The starting design was a 69-residue helical minibinder that rested its second and third helices against a Bacteroidales glycerophosphodiester phosphodiesterase. All structures were computed, and every change in binding reflects a prediction model's assessment of the interface rather than a measurement.

Target sequence: MGKHEDKLWLHRCNSMEKLREKIEDYPNVEIDVVYRDNGIFDVTHDADTTFKLPLDSFFNYMSKSDGHMWLDVKNLNGGNADEMLDDLDSLTSEYGIEKGQLIVESRDWRSLDAFTDEGYYTSMYVDFPKPSKLDEEEIDSCMDYLNMVARTGNVRALSFPGWWYDDVSENVDADIDLLTWKHRTTQLELVCLPEGREMLDDERLKVVLVKSKGDFHR

Starting design: LSPELRELADRVREIVDEESDEDRIIDRIDDLGEELRRRYGSITLKQFIDVAAAVVAEHRAANAARANR

The predicted pose of the binder on its target:
């Protein structure tokens, strides 16, 4: 019961208002960021939208606590990786954020290698179609791909939607951490139901993103 | 348990005794937690989850024992 709370991080904490409101209940949060041409990490889920909210505000607030931040970096690629890494290093140094307080997630697992080499905890965002849309041979190919990525050492973790957990936990046998989320799932649902408890007991699964009550509408 | 947490436990027990649908049980317990935490500022999220989970587990164990007799 008690150790499972350390795995439950707040999903989609994309405003300072939500951070301030929820920090006492959820000291570890996930934040969506888009790296902009001016070197700012813009806190937003979608690249075509801005709330003019720099990640700086989150780092400034979290420098006063030991809370962890999972950064879902939407637009990492080979063209911006070096600049982004330099800017992230500068930002962490400026606010006294330890690299161990961050998860750096991206779809571009090859570009994440530079972040891993710099000492960041990195995760590949697994961007497969739902298993229900794939046949068994396609699912096997997806698992083979994840095993290949895991064995490169380019990233420390794989992060994926909860509907992939059963297949990944059973078929990815490389030494790699697992991170996941479940849509519309609160902490209570995971802790109270046998399927959620089994998932939380998995030692490879380090984080599960959850919604707080009142954040869910779907 | 404090009086506030005893009230929580008692009301969670009522919910699990009345409802058979897990989704409705979870929704009602979540709503109760929000209500009681608003009313009693002293109930932390951790305390709410621990008490609710213990009551649900107790209820499941009791049902399993009856089914085996």
């Amino acid at each position: 019961m008690g150790k499972h709370e350390d795995k439950l991080w707040l999903h989609r904490c994309n405003s300072m208002e939500k951070l301030r409101e929820k920090i006492e209940d959820y000291p570890n949060v996930e934040i969506d960021v888009v790296y902009r041409d001016n070197g700012i990490f813009d806190v937003t889920h979608d690249a075509d939208t801005t709330f003019k909210l720099p990640l700086d505000s989150f780092f400034n607030y979290m420098s006063k606590s030991d809370g962890h931040m999972w950064l879902d970096v939407k637009n990492l690629n080979g063209g911006n990786a070096d600049e982004m890494l330099d800017d992230l290093d500068s930002l962490t140094s400026e606010y006294g954020i330890e690299k161990g307080q961050l998860i750096v997630e991206s779809r571009d697992w090859r570009s994440l290698d530079a972040f891993t080499d710099e000492g960041y905890y990195t995760s590949m965002y697994v961007d497969f179609p739902k298993p229900s849309k794939l046949d068994e041979e396609e699912i096997d190919s997806c698992m083979d791909y994840l095993n290949m990525v895991a064995r490169t050492g380019n990233v420390r973790a794989l992060s994926f939607p909860g509907w992939w957990y059963d297949d990944v936990s059973e078929n990815v046998d490389a030494d790699i951490d697992l991170l996941t989320w479940k849509h519309r799932t609160t902490q209570l649902e995971l802790v109270c139901l046998p399927e959620g408890r089994e998932m939380l007991d998995d030692e490879r699964l380090k984080v599960v993103l959850v919604k707080s009550k009142g954040d869910f509408h779907r | 348990l404090s009086p506030e947490l005893r009230e929580l436990a008692d009301r969670v027990r009522e919910i699990v005794d009345e409802e058979s649908d897990e989704d409705r049980i979870i929704d009602r317990i979540d709503d109760l937690g929000e209500e009681l935490r608003r009313r009693y500022g002293s109930i932390t999220l951790k305390q709410f989850i621990d008490v609710a989970a213990a009551v649900v587990a107790e209820h499941r164990a009791a049902n399993a024992a009856r089914a085996n007799r």

The binder's Ile26, Ile29, Phe48 and Ile49 gathered around target Leu188, and its Asp30 hydrogen-bonded to target Thr186. Salt bridges joined binder Asp31, Arg37 and Lys46 to target Lys213, Asp25 and Glu5, respectively. Each mutant altered the binder and was compared with the template, the best design up to that point.

The Arg6→Gln substitution was predicted to be roughly neutral for affinity. Neither side chain made lasting contact with the target from this helix 1 position, and the template was unchanged.

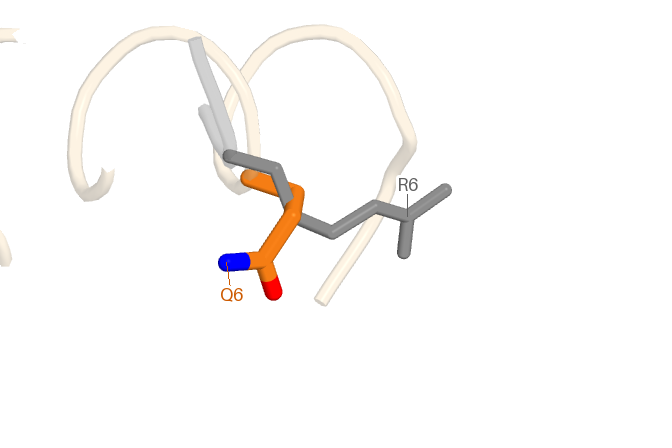
Arg6→Gln, with no target residue nearby; close-ups show old side chains in gray, new ones in orange and target residues in blue. In every panel, a dashed line is a polar contact in that particular model; the description keeps to bonds found in a majority of the models.

With Glu34→Val, modelled binding improved. On helix 2, glutamate had only grazed target Lys213, whereas valine packed against it, probably suiting the lysine's hydrocarbon stem. Binder Asp27 also gained a salt bridge to that lysine, although Asp23 now lay near the like-charged target Glu189. This mutant became the template.

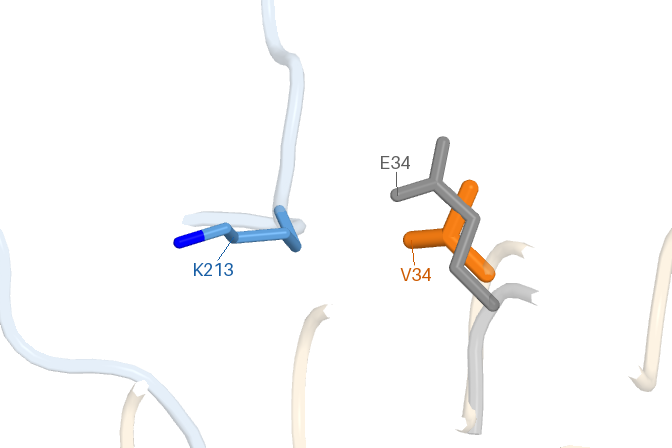
Glu34→Val beside target Lys213.

Per the model, Arg38→Lys/Leu45→Phe/Arg69→Gln severely impaired recognition, leaving no reliable placement for the binder. Only Leu45, on helix 3, had been in steady contact, lying against target Asp25 and Tyr26. A bulkier ring might fit poorly there, but that mutation was not tested alone.

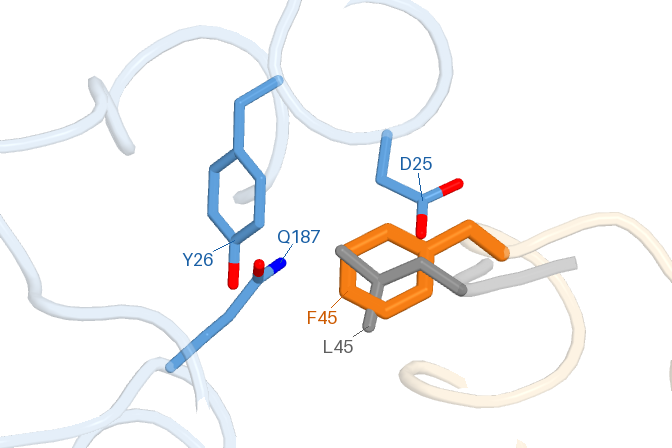
Leu45→Phe with target Asp25, Tyr26 and Gln187.

The model suggested that Glu22→Ser/Asp30→Asn/Leu45→Asn lowered affinity. Ser22 still touched target Leu193, and Asn30 kept the hydrogen bond to Thr186 but packed less against it. Asn45 gave up target Tyr26 while hydrogen-bonding to Gln187, and binder Ile26 lost target Cys192. Thinner packing may have outweighed the new bond, and the mutant was dropped.

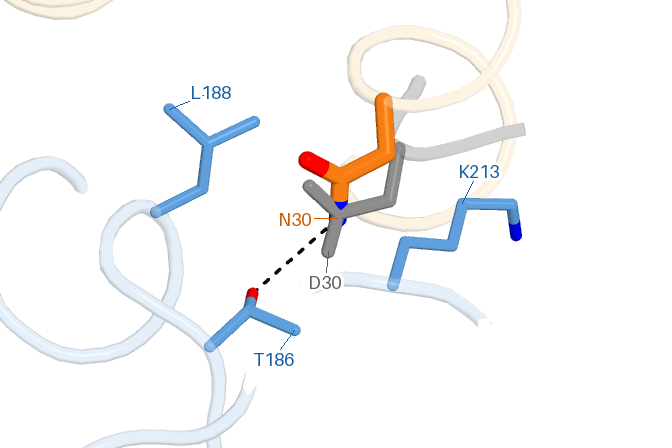
Asp30→Asn with target Thr186, Leu188 and Lys213.

Next came Ile29→Trp/Lys46→Asn, which badly hurt predicted binding and yielded no trustworthy complex. Tryptophan may have crowded target Leu188, where isoleucine had fitted, while asparagine could not reproduce the salt bridge to target Glu5. Their effects could not be separated.

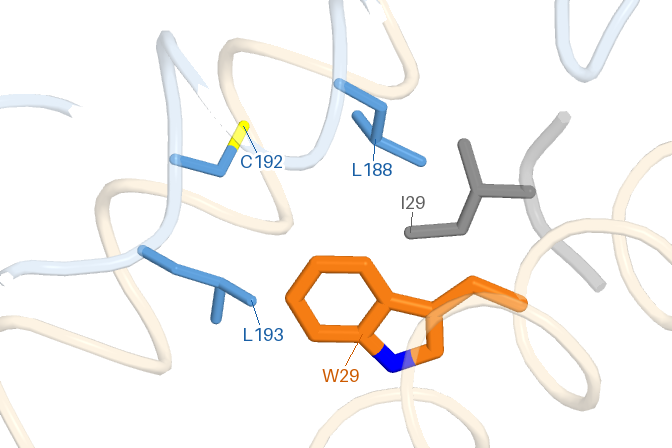
Ile29→Trp with target Leu188, Cys192 and Leu193.

For Ile26→Lys/Asp30→Thr/Val34→Thr, the computed verdict was a large loss, with the binder's position uncertain. Ile26 had nestled against target Leu188, Glu189 and Cys192, a largely nonpolar setting where a charge could be costly. The other mutations disturbed the residues meeting target Thr186 and Lys213, so blame remained open.

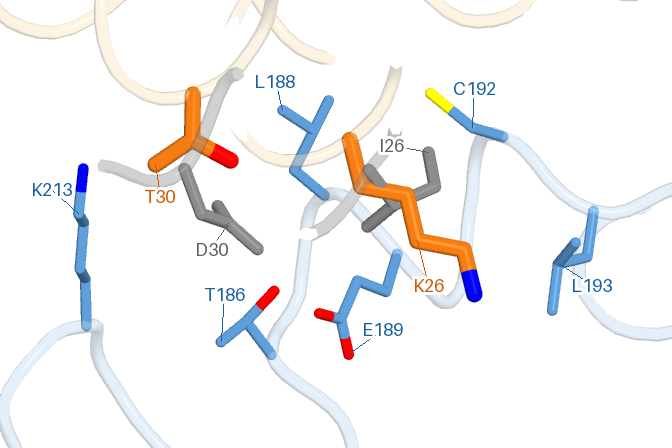
Ile26→Lys/Asp30→Thr with target Thr186, Leu188, Glu189, Cys192, Leu193 and Lys213.

The Ser2→Thr substitution had little effect on predicted affinity and was not kept. Both residues sat in the N-terminal loop, without a steady partner on the target.

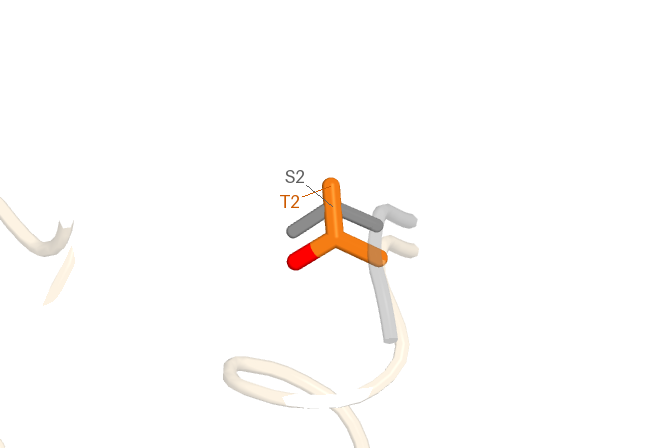
Ser2→Thr, with no target residue close enough to draw.

With Asp30→Leu/Phe48→Val, modelled binding deteriorated sharply, and no dependable binding arrangement emerged. Leucine could not supply the aspartate's hydrogen bond to target Thr186. Phe48 had only brushed target Leu188, but shrinking it might also have loosened the binder's core.

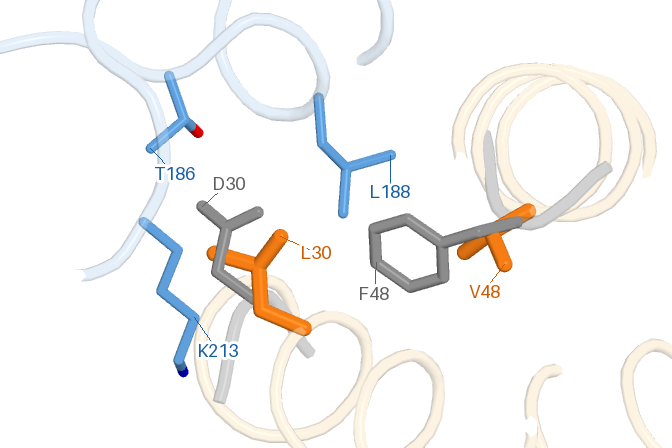
Asp30→Leu/Phe48→Val with target Thr186, Leu188 and Lys213.

According to the model, Leu45→Ala/Asp50→His greatly weakened recognition, and the binder could not be placed with confidence. Alanine removed most of the side chain that had covered target Asp25 and Tyr26. That seemed the likelier cause, since Asp50 had merely skimmed target Met1 and Gly2, but histidine could have contributed.

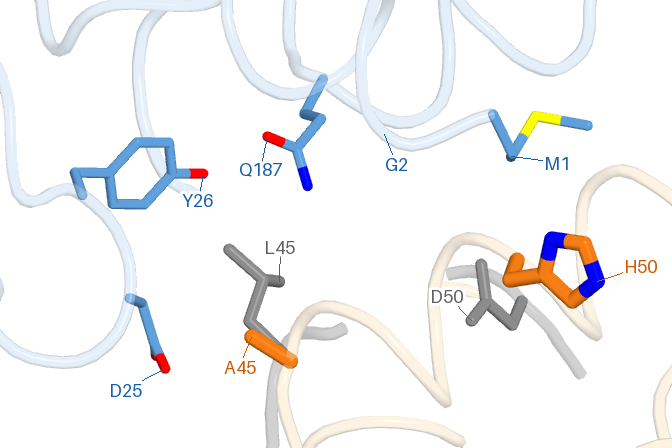
Leu45→Ala/Asp50→His with target Met1, Gly2, Asp25, Tyr26 and Gln187.

The model indicated that Asp31→Ala/Leu45→Tyr/Ile49→Leu left affinity far lower, again without a credible complex. The mutations removed a charge paired with target Lys213, enlarged the residue facing Tyr26 and reshaped the one against Gln187, Leu188 and Val191. Every replacement of binder Leu45 had accompanied a loss, though always alongside other mutations.

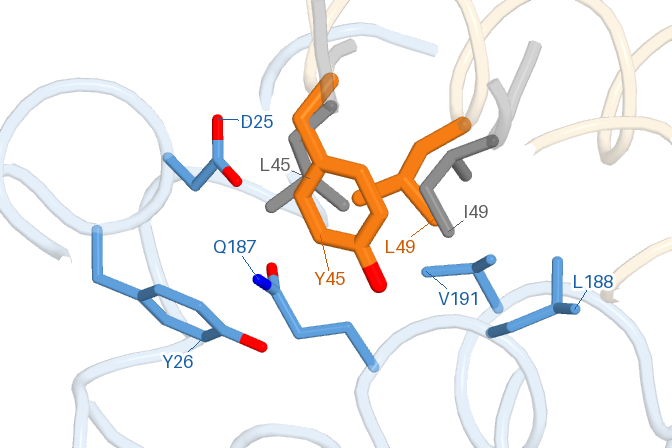
Ile49→Leu/Leu45→Tyr with target Asp25, Tyr26, Gln187, Leu188 and Val191.

Then came Asp23→Leu, which helped predicted binding. The aspartate on helix 2 had sat close to target Glu189, pairing two negative charges. Leucine packed against that glutamate instead, apparently replacing repulsion with useful contact, and was carried into the template.

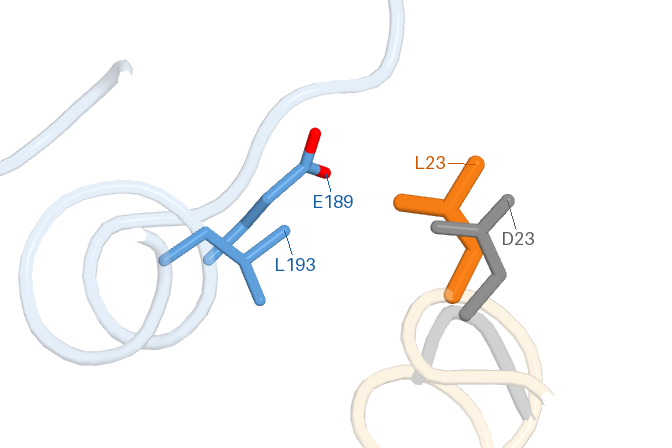
Asp23→Leu with target Glu189 and Leu193.

The prediction for Arg37→Lys was a large loss. Lysine preserved the salt bridge from helix 2 to target Asp25, and although binder Asp50 now approached the like-charged target Glu5, the contacts hardly explained so steep a fall. Arginine's longer reach and broader hydrogen-bonding group may have mattered.

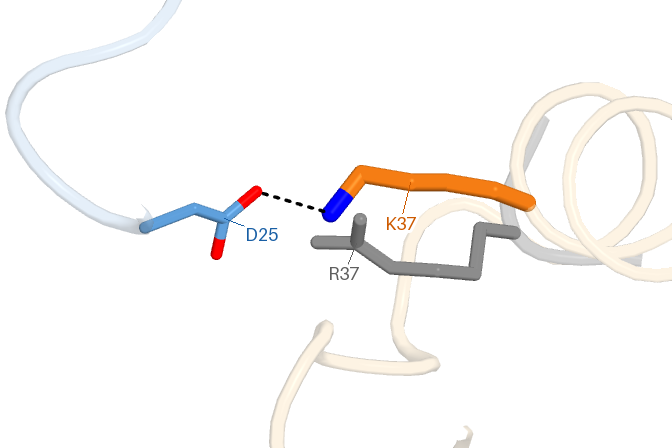
Arg37→Lys facing target Asp25.

The Val16→Thr/Lys46→Ser/Arg60→Gln substitutions enhanced predicted affinity. On helix 3, Ser46 hydrogen-bonded to target Glu5 in place of the salt bridge. Gln60 bonded to the backbone of target Cys192, which arginine had only grazed in the template. Position 16 stayed clear of the interface. Shorter polar groups may have fitted better, but no mutation could be credited individually, and all three joined the template.

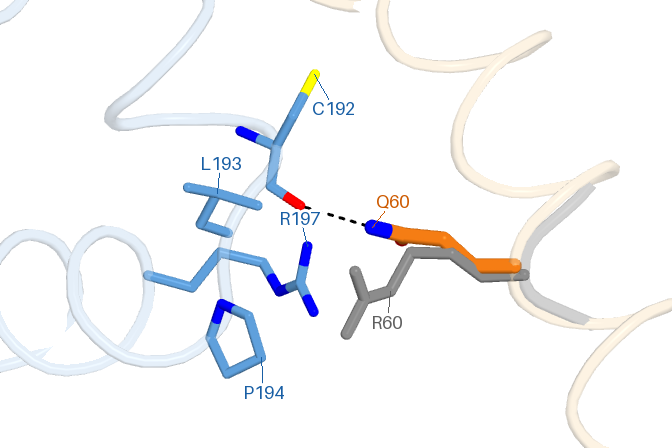
Arg60→Gln with target Cys192, Leu193, Pro194 and Arg197.

With Asp31→Asn, computed binding held about steady. The salt bridge to target Lys213 became a hydrogen bond, suggesting that a neutral polar partner sufficed while binder Asp27 remained nearby. The template retained aspartate.

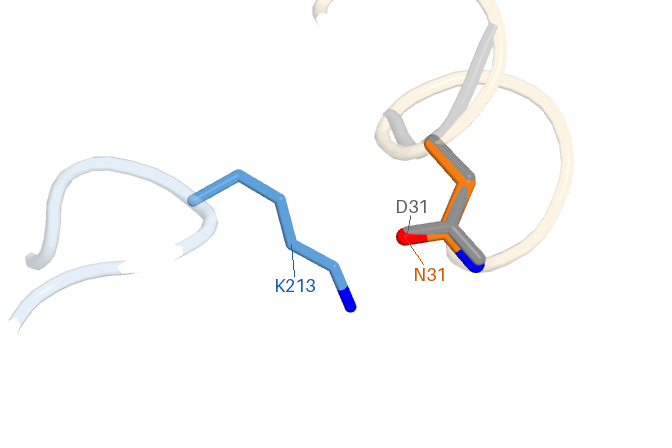
Asp31→Asn beside target Lys213.

Per the model, Arg37→Asn strongly impaired recognition. Asparagine lost the salt bridge to target Asp25, instead bonding to the backbone of Asp215 and touching Phe216. Binder Val34, Leu45 and Phe48 also gained contacts, but Ser46 lost its bond to target Glu5. Together with the lysine mutant, this pointed to a need for arginine itself.

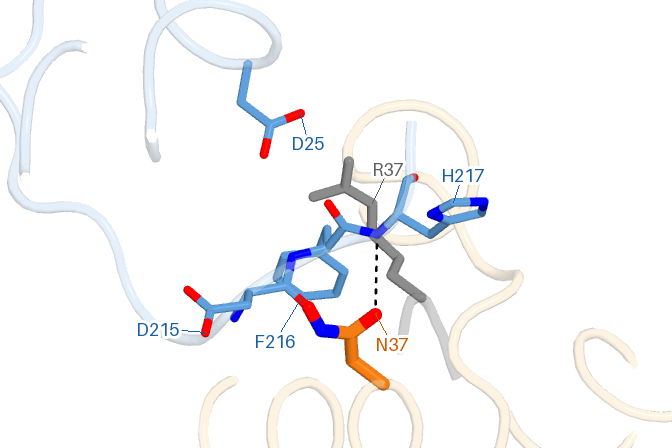
Arg37→Asn with target Asp25, Asp215, Phe216 and His217.

The model suggested that Arg66→Lys left affinity about where it was. Neither residue engaged the target from the far end of helix 3, and the mutation was not adopted.

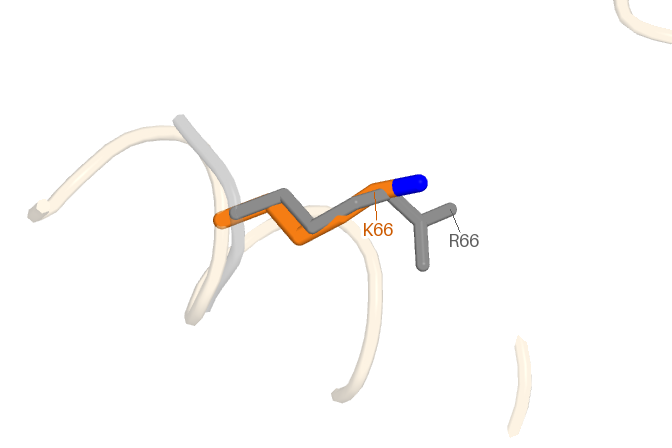
Arg66→Lys, with no target residue in drawing range.

Another mutant, Val56→Gln, hurt predicted binding considerably. Glutamine still touched target Cys192 from helix 3, but binder Leu23 lost its contact with target Glu189. A longer, polar side chain probably suited this spot less well than compact, nonpolar valine.

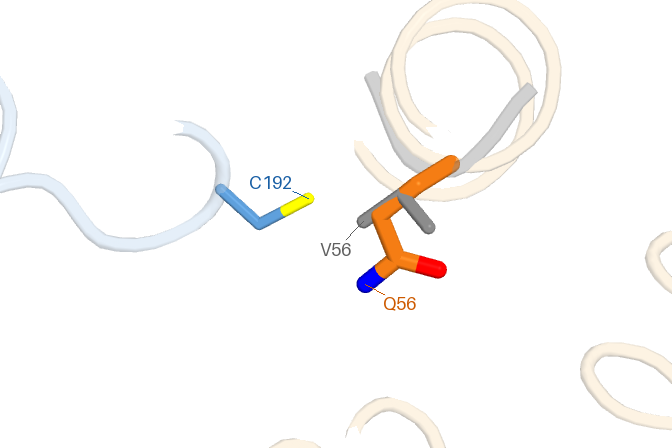
Val56→Gln against target Cys192.

For Val12→Ala/Asp17→Arg, the computed call was a gain, and both mutations were kept. Neither helix 1 position contacted the target before or after. Binder Phe48 and Ala52 now packed against target Leu188, while Ile49 lost Val191. The helices may have settled differently, but the contacts offered no direct explanation.

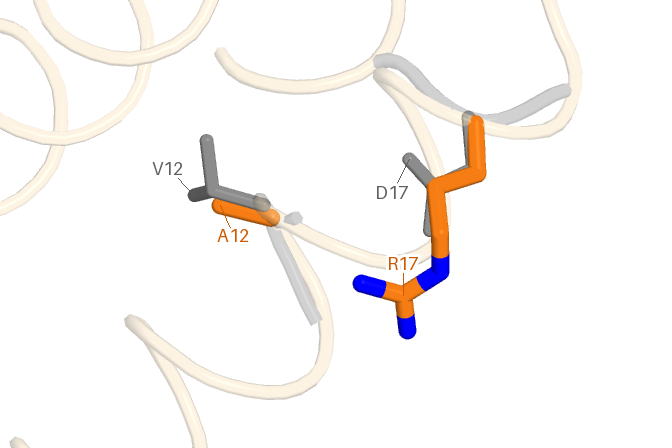
Val12→Ala/Asp17→Arg, with no target residue near enough to show.

That mutant was the best overall, with a confidently modelled interface and predicted binding far better than at the start. It carried Val12→Ala/Val16→Thr/Asp17→Arg/Asp23→Leu/Glu34→Val/Lys46→Ser/Arg60→Gln.

Final design: LSPELRELADRAREITREESDELRIIDRIDDLGVELRRRYGSITLSQFIDVAAAVVAEHQAANAARANR

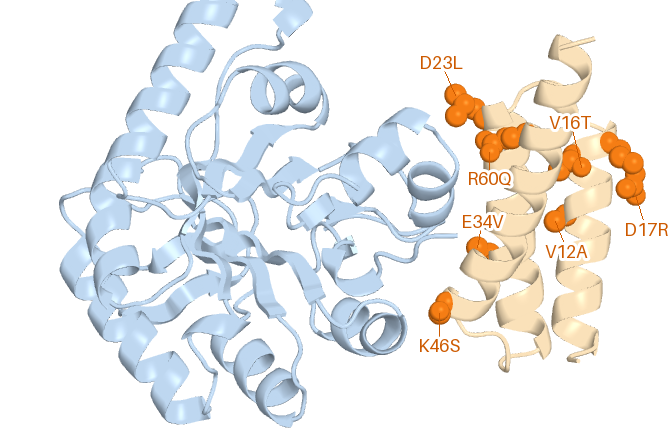
The final complex, with the target pale blue, the binder pale orange and side chains that differ from the start as orange spheres.

For this target, the predictions favored a nonpolar center around its Leu188 and Cys192, supplied by binder Ile26, Ile29, Phe48, Ile49, Ala52 and Val56. Single mutations gave the clearest support for arginine at binder position 37 facing target Asp25, leucine at 23 against Glu189, and valine at 34 and 56 against Lys213 and Cys192. Position 31 accepted either aspartate or asparagine. Evidence from combined mutations more tentatively favored Asp30 for target Thr186, Leu45 for Tyr26, and neutral hydrogen-bonding residues at 46 and 60 for Glu5 and the Cys192 backbone.

The predictions argued against replacing binder Arg37, even with lysine, placing an acid beside target Glu189, or putting glutamine at position 56. Less certainly, they also disfavored adding bulk or charge around target Leu188.